Biochemist: The target is an excisionase family DNA binding protein from Pseudonocardiaceae: MSLEVLNNSIRDDRVEPEDEPCRTDLPRPIVLTVKEACQVLRISRWTLYDLIRARAIETITIGRSRRIPVSSVSKYIERRLAEDLQ

The starting nanobody, numbered sequentially along its chain, is: EVQLVESGGGLVQPGGSLRLSCAASGRTFSEWLMAWFRQAPGQEREFVAGIVHELDIELYADSVRGRFTNSRDNSKNTLYLQMNSLRAEDTAVYYCAAFLSPPKGKKPLPFYEMYWGQGTLVTVSS

Predicted starting complex, target first:
Amino acid sequence: MSLEVLNNSIRDDRVEPEDEPCRTDLPRPIVLTVKEACQVLRISRWTLYDLIRARAIETITIGRSRRIPVSSVSKYIERRLAEDLQ
Amino acid sequence: EVQLVESGGGLVQPGGSLRLSCAASGRTFSEWLMAWFRQAPGQEREFVAGIVHELDIELYADSVRGRFTNSRDNSKNTLYLQMNSLRAEDTAVYYCAAFLSPPKGKKPLPFYEMYWGQGTLVTVSS
């Protein structure tokens, strides 16, 4: 009997954003939601918005939604690590 | 404690390719980022590429984007760096690094423990 296992697996998967890869030949741009950016950086939303306000992380708006390009996250991480290595 | 061992470095002609490997051993705690850094003579160590544990987000320095591809083999705890279209400016000692820690405090980036391999030399010259 494995209905509970199936339900748990299905319920743990979100069908929302990452299901549809870009169909162009270019490298697929990756943008993150605010929640995803917080997960990647392991910071609070409060801290993320502080970084955005300080222009330490660039963002874009798609419709009414704020999105954080992976390139912005990468540049922030690179800069932060470079400062720590000094 | 984590040990990192890089391999795959060597001499290659401009335009050539190399694949670096970084085997991690020991206990991983809360690994956040595994990454490649490089240091050329007389220069500071610089970030090259990495993979963030959360969502397997791939990170690349602008100087290598499109030429280098990093990947991870979860079953072997190994990080790879495929380097294509190599240029003389890519000549450096390449280091694997692991960054481990839980989130702490209110600083923009969590505090982390940093572990480094001993490096593998890549020389790009004709």

Structural biologist: Every structure and effect here is computed rather than measured, resting on how a prediction model rates the interface.

Biochemist: What do V52→S, I57→L and L59→K in the binder's CDR2 do?

Structural biologist: Predicted affinity falls sharply. In the parent, the best design so far, V52 touches target V40, I57 touches target V70, and L59 rests on target S74 and I77. The mutant has no reliable pose, perhaps because serine and lysine suit this largely nonpolar surface poorly.

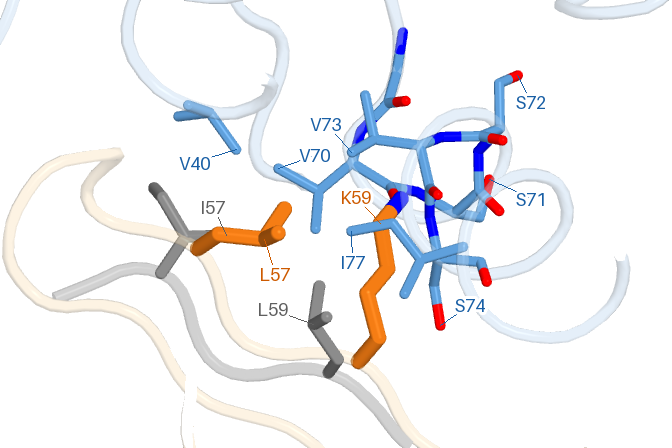
L59→K and I57→L on the parent's pose near target V40, V70, S74 and I77, with old side chains gray, new ones orange and target residues blue. Here and below, any dashes link polar atoms that lie close in one sampled model; the text counts only contacts that most of the models share.

Biochemist: How about L55→Q, E58→T and P108→A?

Structural biologist: They are predicted to diminish binding. The pose shifts, binder residue 55 moves from target E36 to V40, and binder E54 loses its packing against target Q39. The new threonine only grazes target V70, as the glutamate does, and the alanine barely reaches target R42.

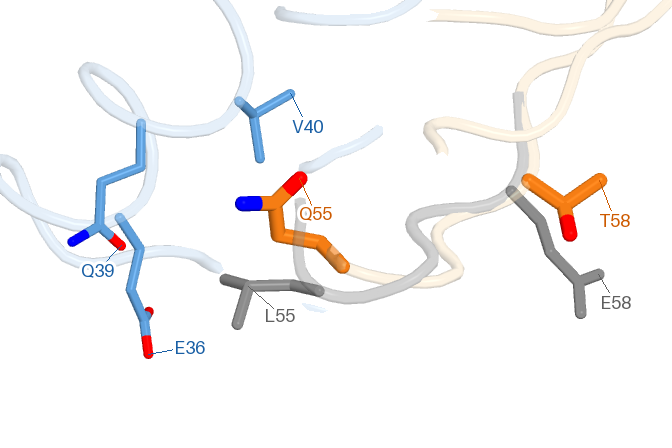
L55→Q and E58→T with target E36, Q39 and V40.

Biochemist: And D56→G with F99→I?

Structural biologist: Predicted affinity rises, and this mutant becomes the parent. CDR2 position 56 has no steady contact either way, and in CDR3 the smaller isoleucine only brushes target L81, where phenylalanine packs. The pose shifts, but the contacts don't explain the gain.

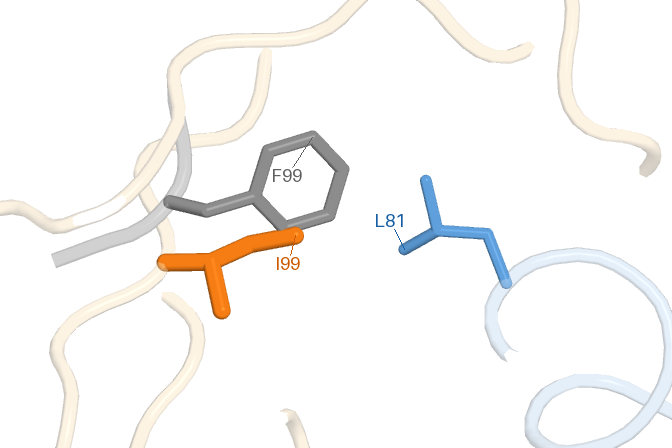
F99→I beside target L81.

Biochemist: What happens with W32→D and L109→I?

Structural biologist: The pair is predicted to be very harmful, leaving no dependable pose. The parent's W32, in CDR1, hydrogen-bonds to the backbone of target V40 and lies against target R42 and I77, whereas its L109 only skims target Y76 and R80. Losing the large indole ring seems the likelier cause.

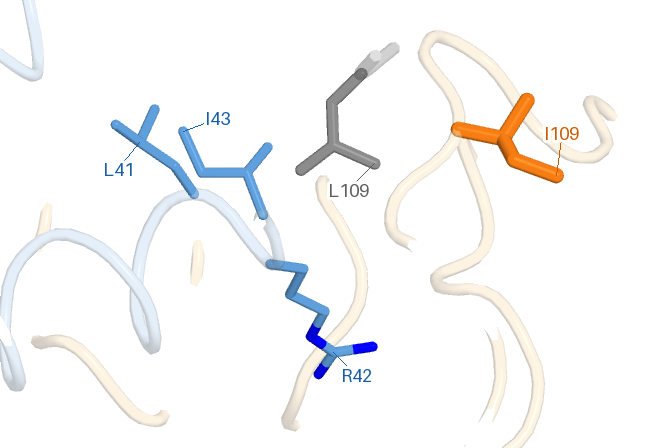
L109→I on the parent's pose, with target L41, R42 and I43.

Biochemist: What about I57→L with L59→R?

Structural biologist: Predicted affinity falls steeply, and the binder cannot be placed with confidence. In the parent, I57 sits against target V40 and V70, and L59 against target S74, I77 and E78. Arginine might in principle pair with that glutamate, but a compact hydrophobic side chain may fit this helix better.

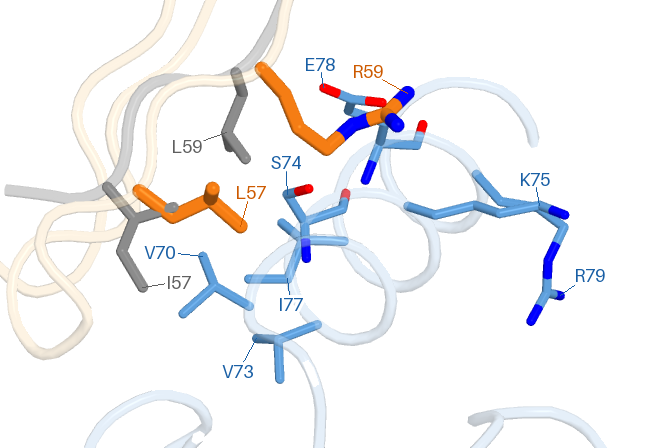
L59→R and I57→L on the parent's pose near target V70, S74, I77 and E78.

Biochemist: Suppose we combine W32→D, E54→L and P108→G.

Structural biologist: That is predicted to diminish binding greatly. Besides the tryptophan, it replaces binder E54, which packs against target Q39 and V40 and forms a salt bridge with target R42. Binder P108 has no steady contact to lose. Without a trustworthy pose, the new contacts are unknown.

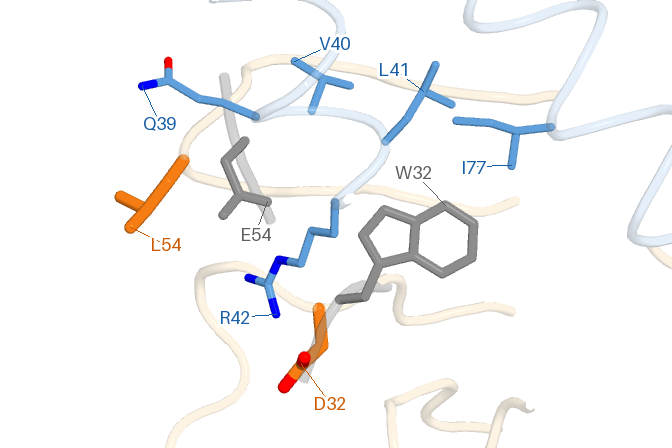
W32→D and E54→L on the parent's pose near target Q39, V40, R42 and I77.

Biochemist: And W32→D with E54→I and S101→I?

Structural biologist: Again predicted affinity falls a long way, with no settled pose. Binder S101 only grazes target R42 in the parent, so the substantial contacts at stake belong to binder W32 and E54. The recurring aspartate is my main suspect, though it isn't isolated.

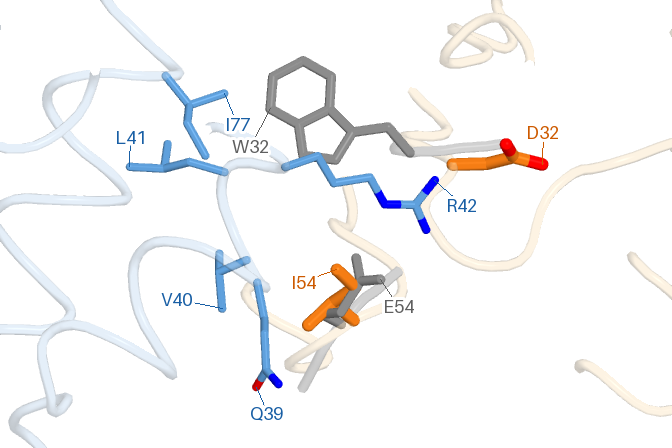
E54→I and W32→D on the parent's pose near target Q39, V40 and R42.

Biochemist: What do S30→D and L59→S give?

Structural biologist: A large fall in predicted affinity, and an uncertain pose. Binder S30 hydrogen-bonds to target R42 through its backbone, which aspartate could in principle also do. Serine at 59, however, is probably too small and polar to cover target I77 as leucine does.

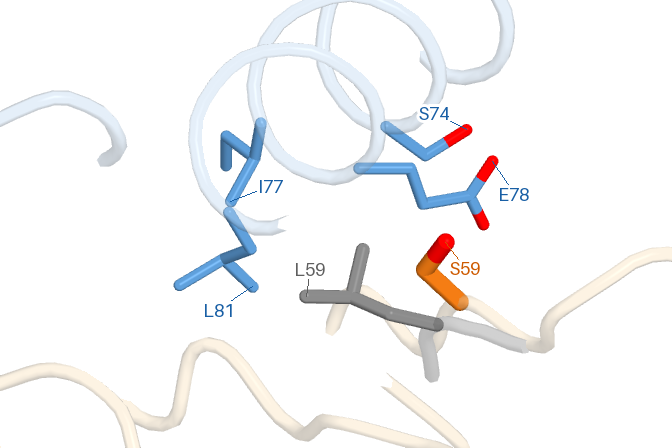
L59→S on the parent's pose near target S74, I77, E78 and L81.

Biochemist: How does the mutant with E54→H and F111→L fare?

Structural biologist: These substitutions are predicted to be very harmful. Binder position 54 loses target Q39, V40 and R42, and position 111 in CDR3 loses target D84. The pose shifts, giving binder E58 a salt bridge to target R28, but separating binder E31 from target R42 and binder L59 from target S74.

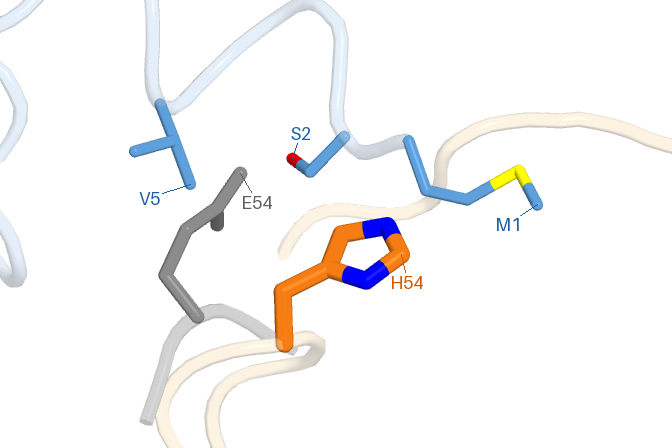
E54→H with the parent laid onto the mutant's pose, near target M1, S2 and V5.

Biochemist: What about E31→I, P110→K and M114→I?

Structural biologist: Predicted affinity falls. Binder position 31 loses its backbone hydrogen bond to target R42, the lysine barely reaches target D84, and position 114 still has no steady contact. Binder E44 gains a hydrogen bond to target Q86, apparently too little to compensate.

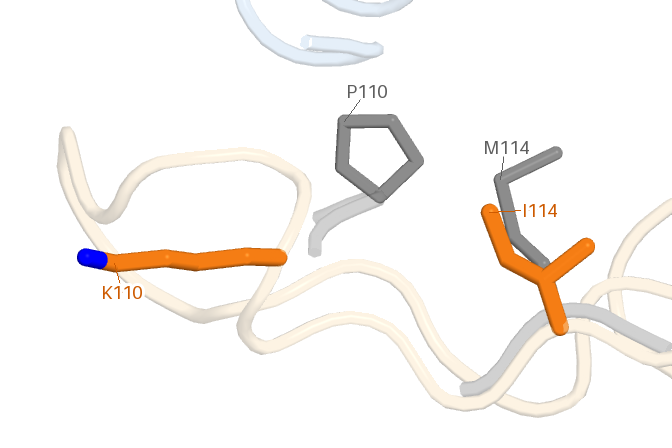
P110→K and M114→I with the parent laid onto the mutant's pose, and no target residue close enough to draw.

Biochemist: And S30→G, I57→T and L59→Y?

Structural biologist: They are predicted to diminish binding severely, and no clear pose emerges. All three positions touch the target in the parent. Threonine brings a hydroxyl toward target V40 and V70, and tyrosine may be too bulky for leucine's place against target S74, I77 and E78.

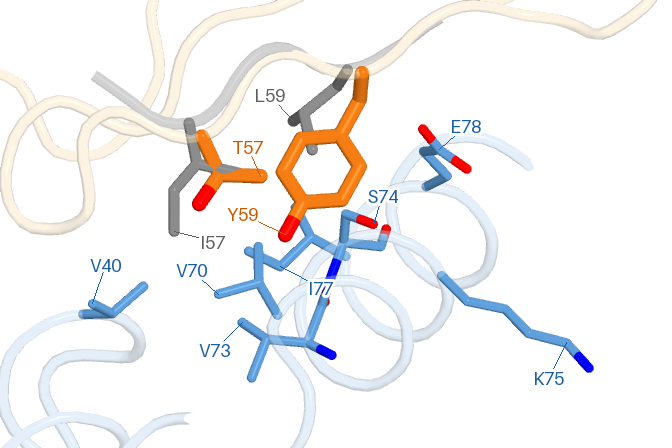
L59→Y and I57→T on the parent's pose near target V40, V70, S74 and I77.

Biochemist: What if I57→T comes with E31→D and P110→I?

Structural biologist: Predicted affinity falls sharply here too. Binder T57 only brushes the two target valines, suggesting that they need a larger nonpolar partner. Binder position 31 also loses its backbone bond to target R42, so the blame may be shared. Binder I110 just reaches target R80, and W32 adds packing against target L41.

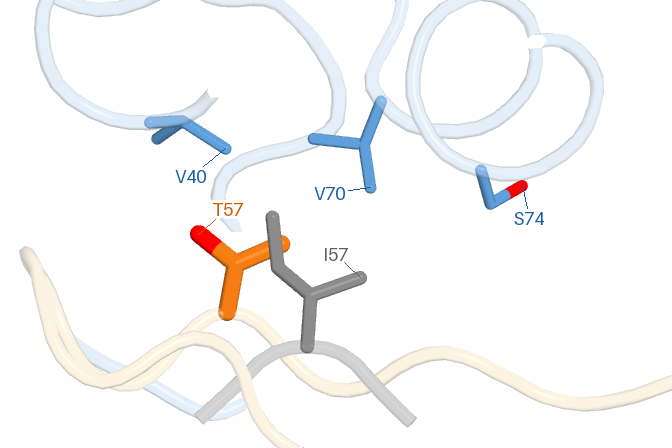
I57→T with target V40, V70 and S74.

Biochemist: How about W32→D with L55→G?

Structural biologist: This is predicted to be highly harmful, with no credible pose. Glycine removes the binder side chain at 55 that rests on target V40, while aspartate removes the ring beside that same valine, so this target patch probably loses two partners at once.

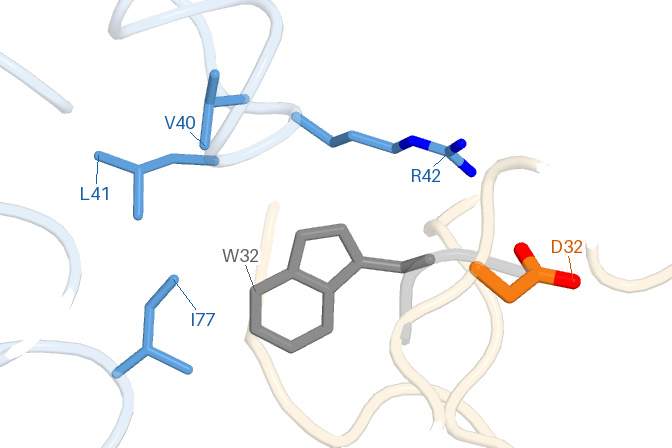
W32→D on the parent's pose near target V40, L41, R42 and I77.

Biochemist: What do H53→E and E54→S do?

Structural biologist: They are predicted to diminish binding. Binder S54 has no salt bridge to target R42 and hardly reaches target Q39 and V40, probably because it is too short. Moving the charge next door doesn't restore the bridge: binder E53 loses even histidine's faint contact with that arginine.

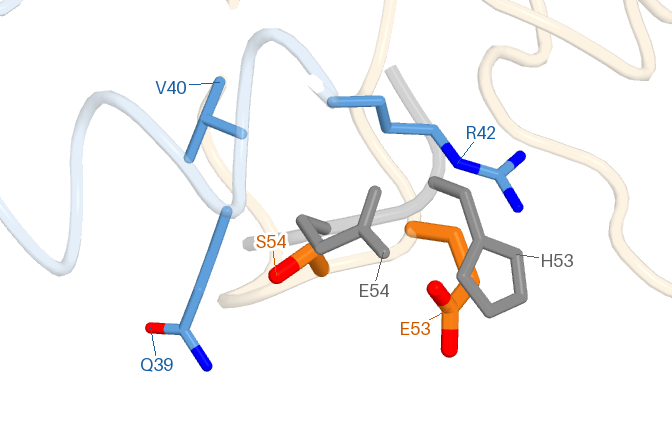
E54→S and H53→E with target Q39, V40 and R42.

Biochemist: And E31→I, W32→D and P110→E?

Structural biologist: Predicted affinity falls, though this time a pose holds. Binder D32 forms a salt bridge with target R42, while binder E54 loses its own, and neither I31 nor E110 makes steady contact. The tryptophan's links to target V40 and I77 are gone, and charge pairing seems a poor replacement.

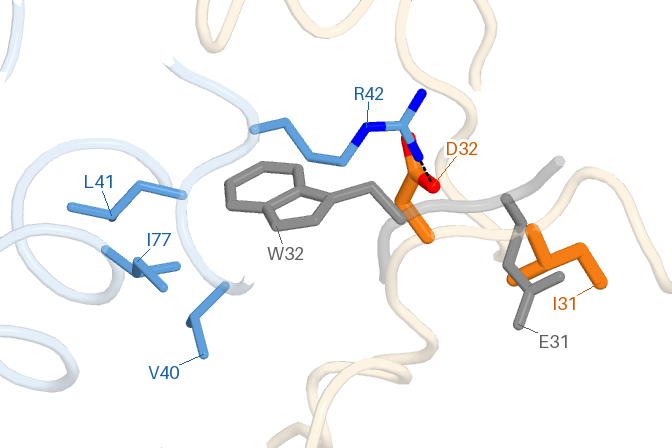
W32→D and E31→I with target V40, L41, R42 and I77.

Biochemist: What about K104→G, P108→G and M114→V in CDR3?

Structural biologist: They are predicted to boost binding, making this the new parent. Binder V114 packs against target L85, where methionine has no steady contact in the previous parent. Binder I99 joins it there, and framework R45 meets target Q86 and hydrogen-bonds to its backbone. Positions 104 and 108 have no steady contact before or after, though the glycines might help the loop settle.

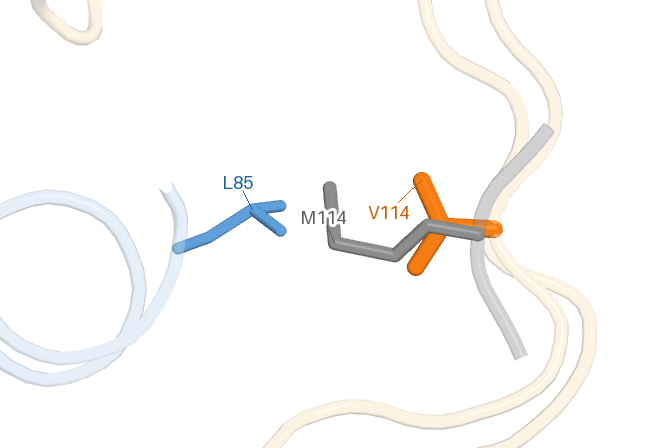
M114→V beside target L85.

Biochemist: How do S30→V, I99→L and P102→Y fare?

Structural biologist: The combination is predicted to be harmful. Target R42 loses its hydrogen bonds with binder position 30 and its packing with 102, and binder L99 only skims target L81 and L85. New contacts form with target E36 and R80, but binder R45 lets go of target Q86, and L59 of target E78.

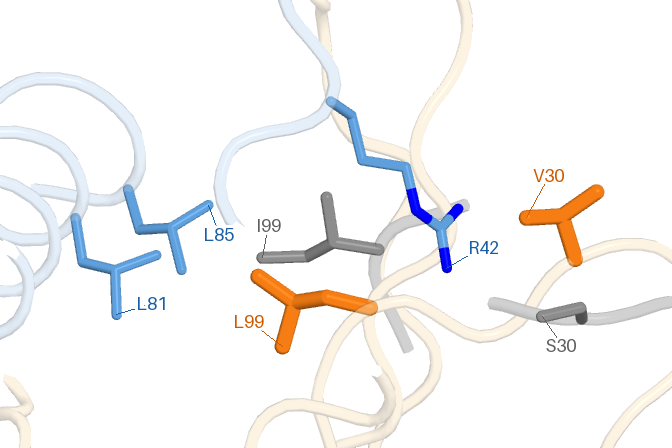
I99→L and S30→V with target R42, L81 and L85.

Biochemist: And E58→D, L59→K and K106→A?

Structural biologist: Predicted affinity falls steeply, leaving no reliable pose. In the parent, E58 makes only glancing contacts and K106 no steady ones. That points to binder position 59, where a charged lysine replaces the leucine lying against target S74, I77 and E78.

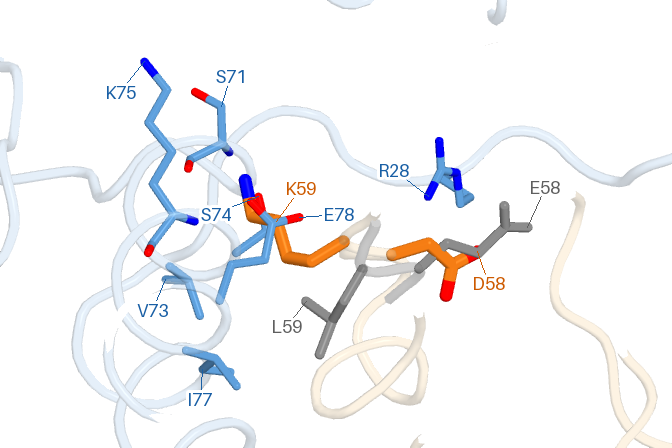
L59→K and E58→D on the parent's pose near target R28, S74, I77 and E78.

Biochemist: What happens with E31→I, E54→L and L109→I?

Structural biologist: Together they are predicted to be helpful, and they are kept. Binder L54 gives up the salt bridge but still packs against target Q39 and V40, suggesting that packing matters more than charge there. Binder I31 retains the backbone bond to target R42, while I109 loses a faint contact with target R80. Elsewhere, binder W32 gains packing against target L41, and L100 a backbone bond to target R42. Each substitution also appears in a losing mutant, so context seems to matter and none earns the credit alone.

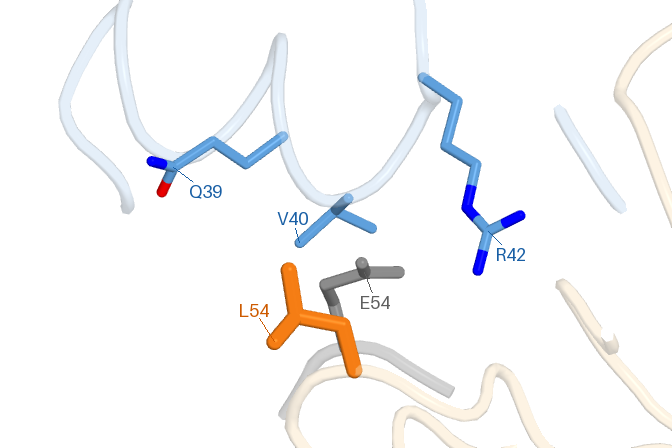
E54→L with target Q39, V40 and R42.

Biochemist: Which design is best overall?

Structural biologist: That one, with predicted affinity far above the start. It carries E31→I, E54→L, D56→G, F99→I, K104→G, P108→G, L109→I and M114→V: EVQLVESGGGLVQPGGSLRLSCAASGRTFSIWLMAWFRQAPGQEREFVAGIVHLLGIELYADSVRGRFTNSRDNSKNTLYLQMNSLRAEDTAVYYCAAILSPPGGKKGIPFYEVYWGQGTLVTVSS

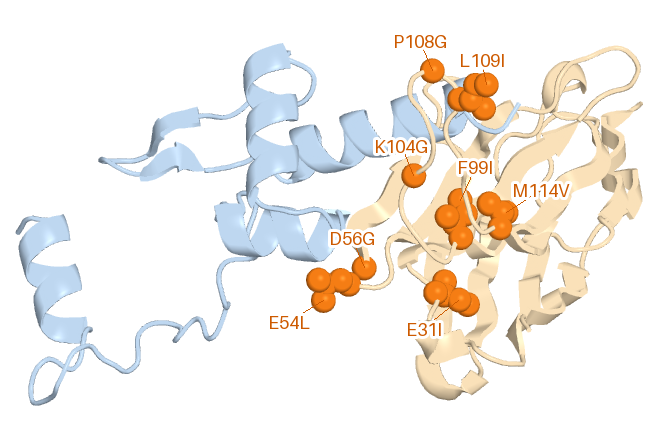
The final complex, with the target pale blue, the binder pale orange and side chains that differ from the start as orange spheres.

Biochemist: So what does this target want from a binder?

Structural biologist: The predictions favor hydrophobic packing edged with hydrogen bonds. Binder position 32 wants tryptophan, bonding to the backbone of target V40 and covering target L41, R42 and I77. In CDR2, the favored side chains are aliphatic: L54 on target Q39 and V40, I57 on target V40 and V70, and L59 on target S74, I77 and E78. Binder L33 and F47 cover target L81, while binder F37, Y112 and V114 surround target L85.

Around that core, target R42 is held by the binder's backbone at 30, 31 and 100, with no salt bridge required. Binder Y60 and R65 engage target E78, and binder Y112 hydrogen-bonds to target D84.

The predictions disfavor aspartate at binder position 32, charged, small polar or aromatic residues at 59, threonine or leucine at 57, serine or histidine at 54, and replacing S30. Since every mutant combines substitutions, each of these preferences remains an inference.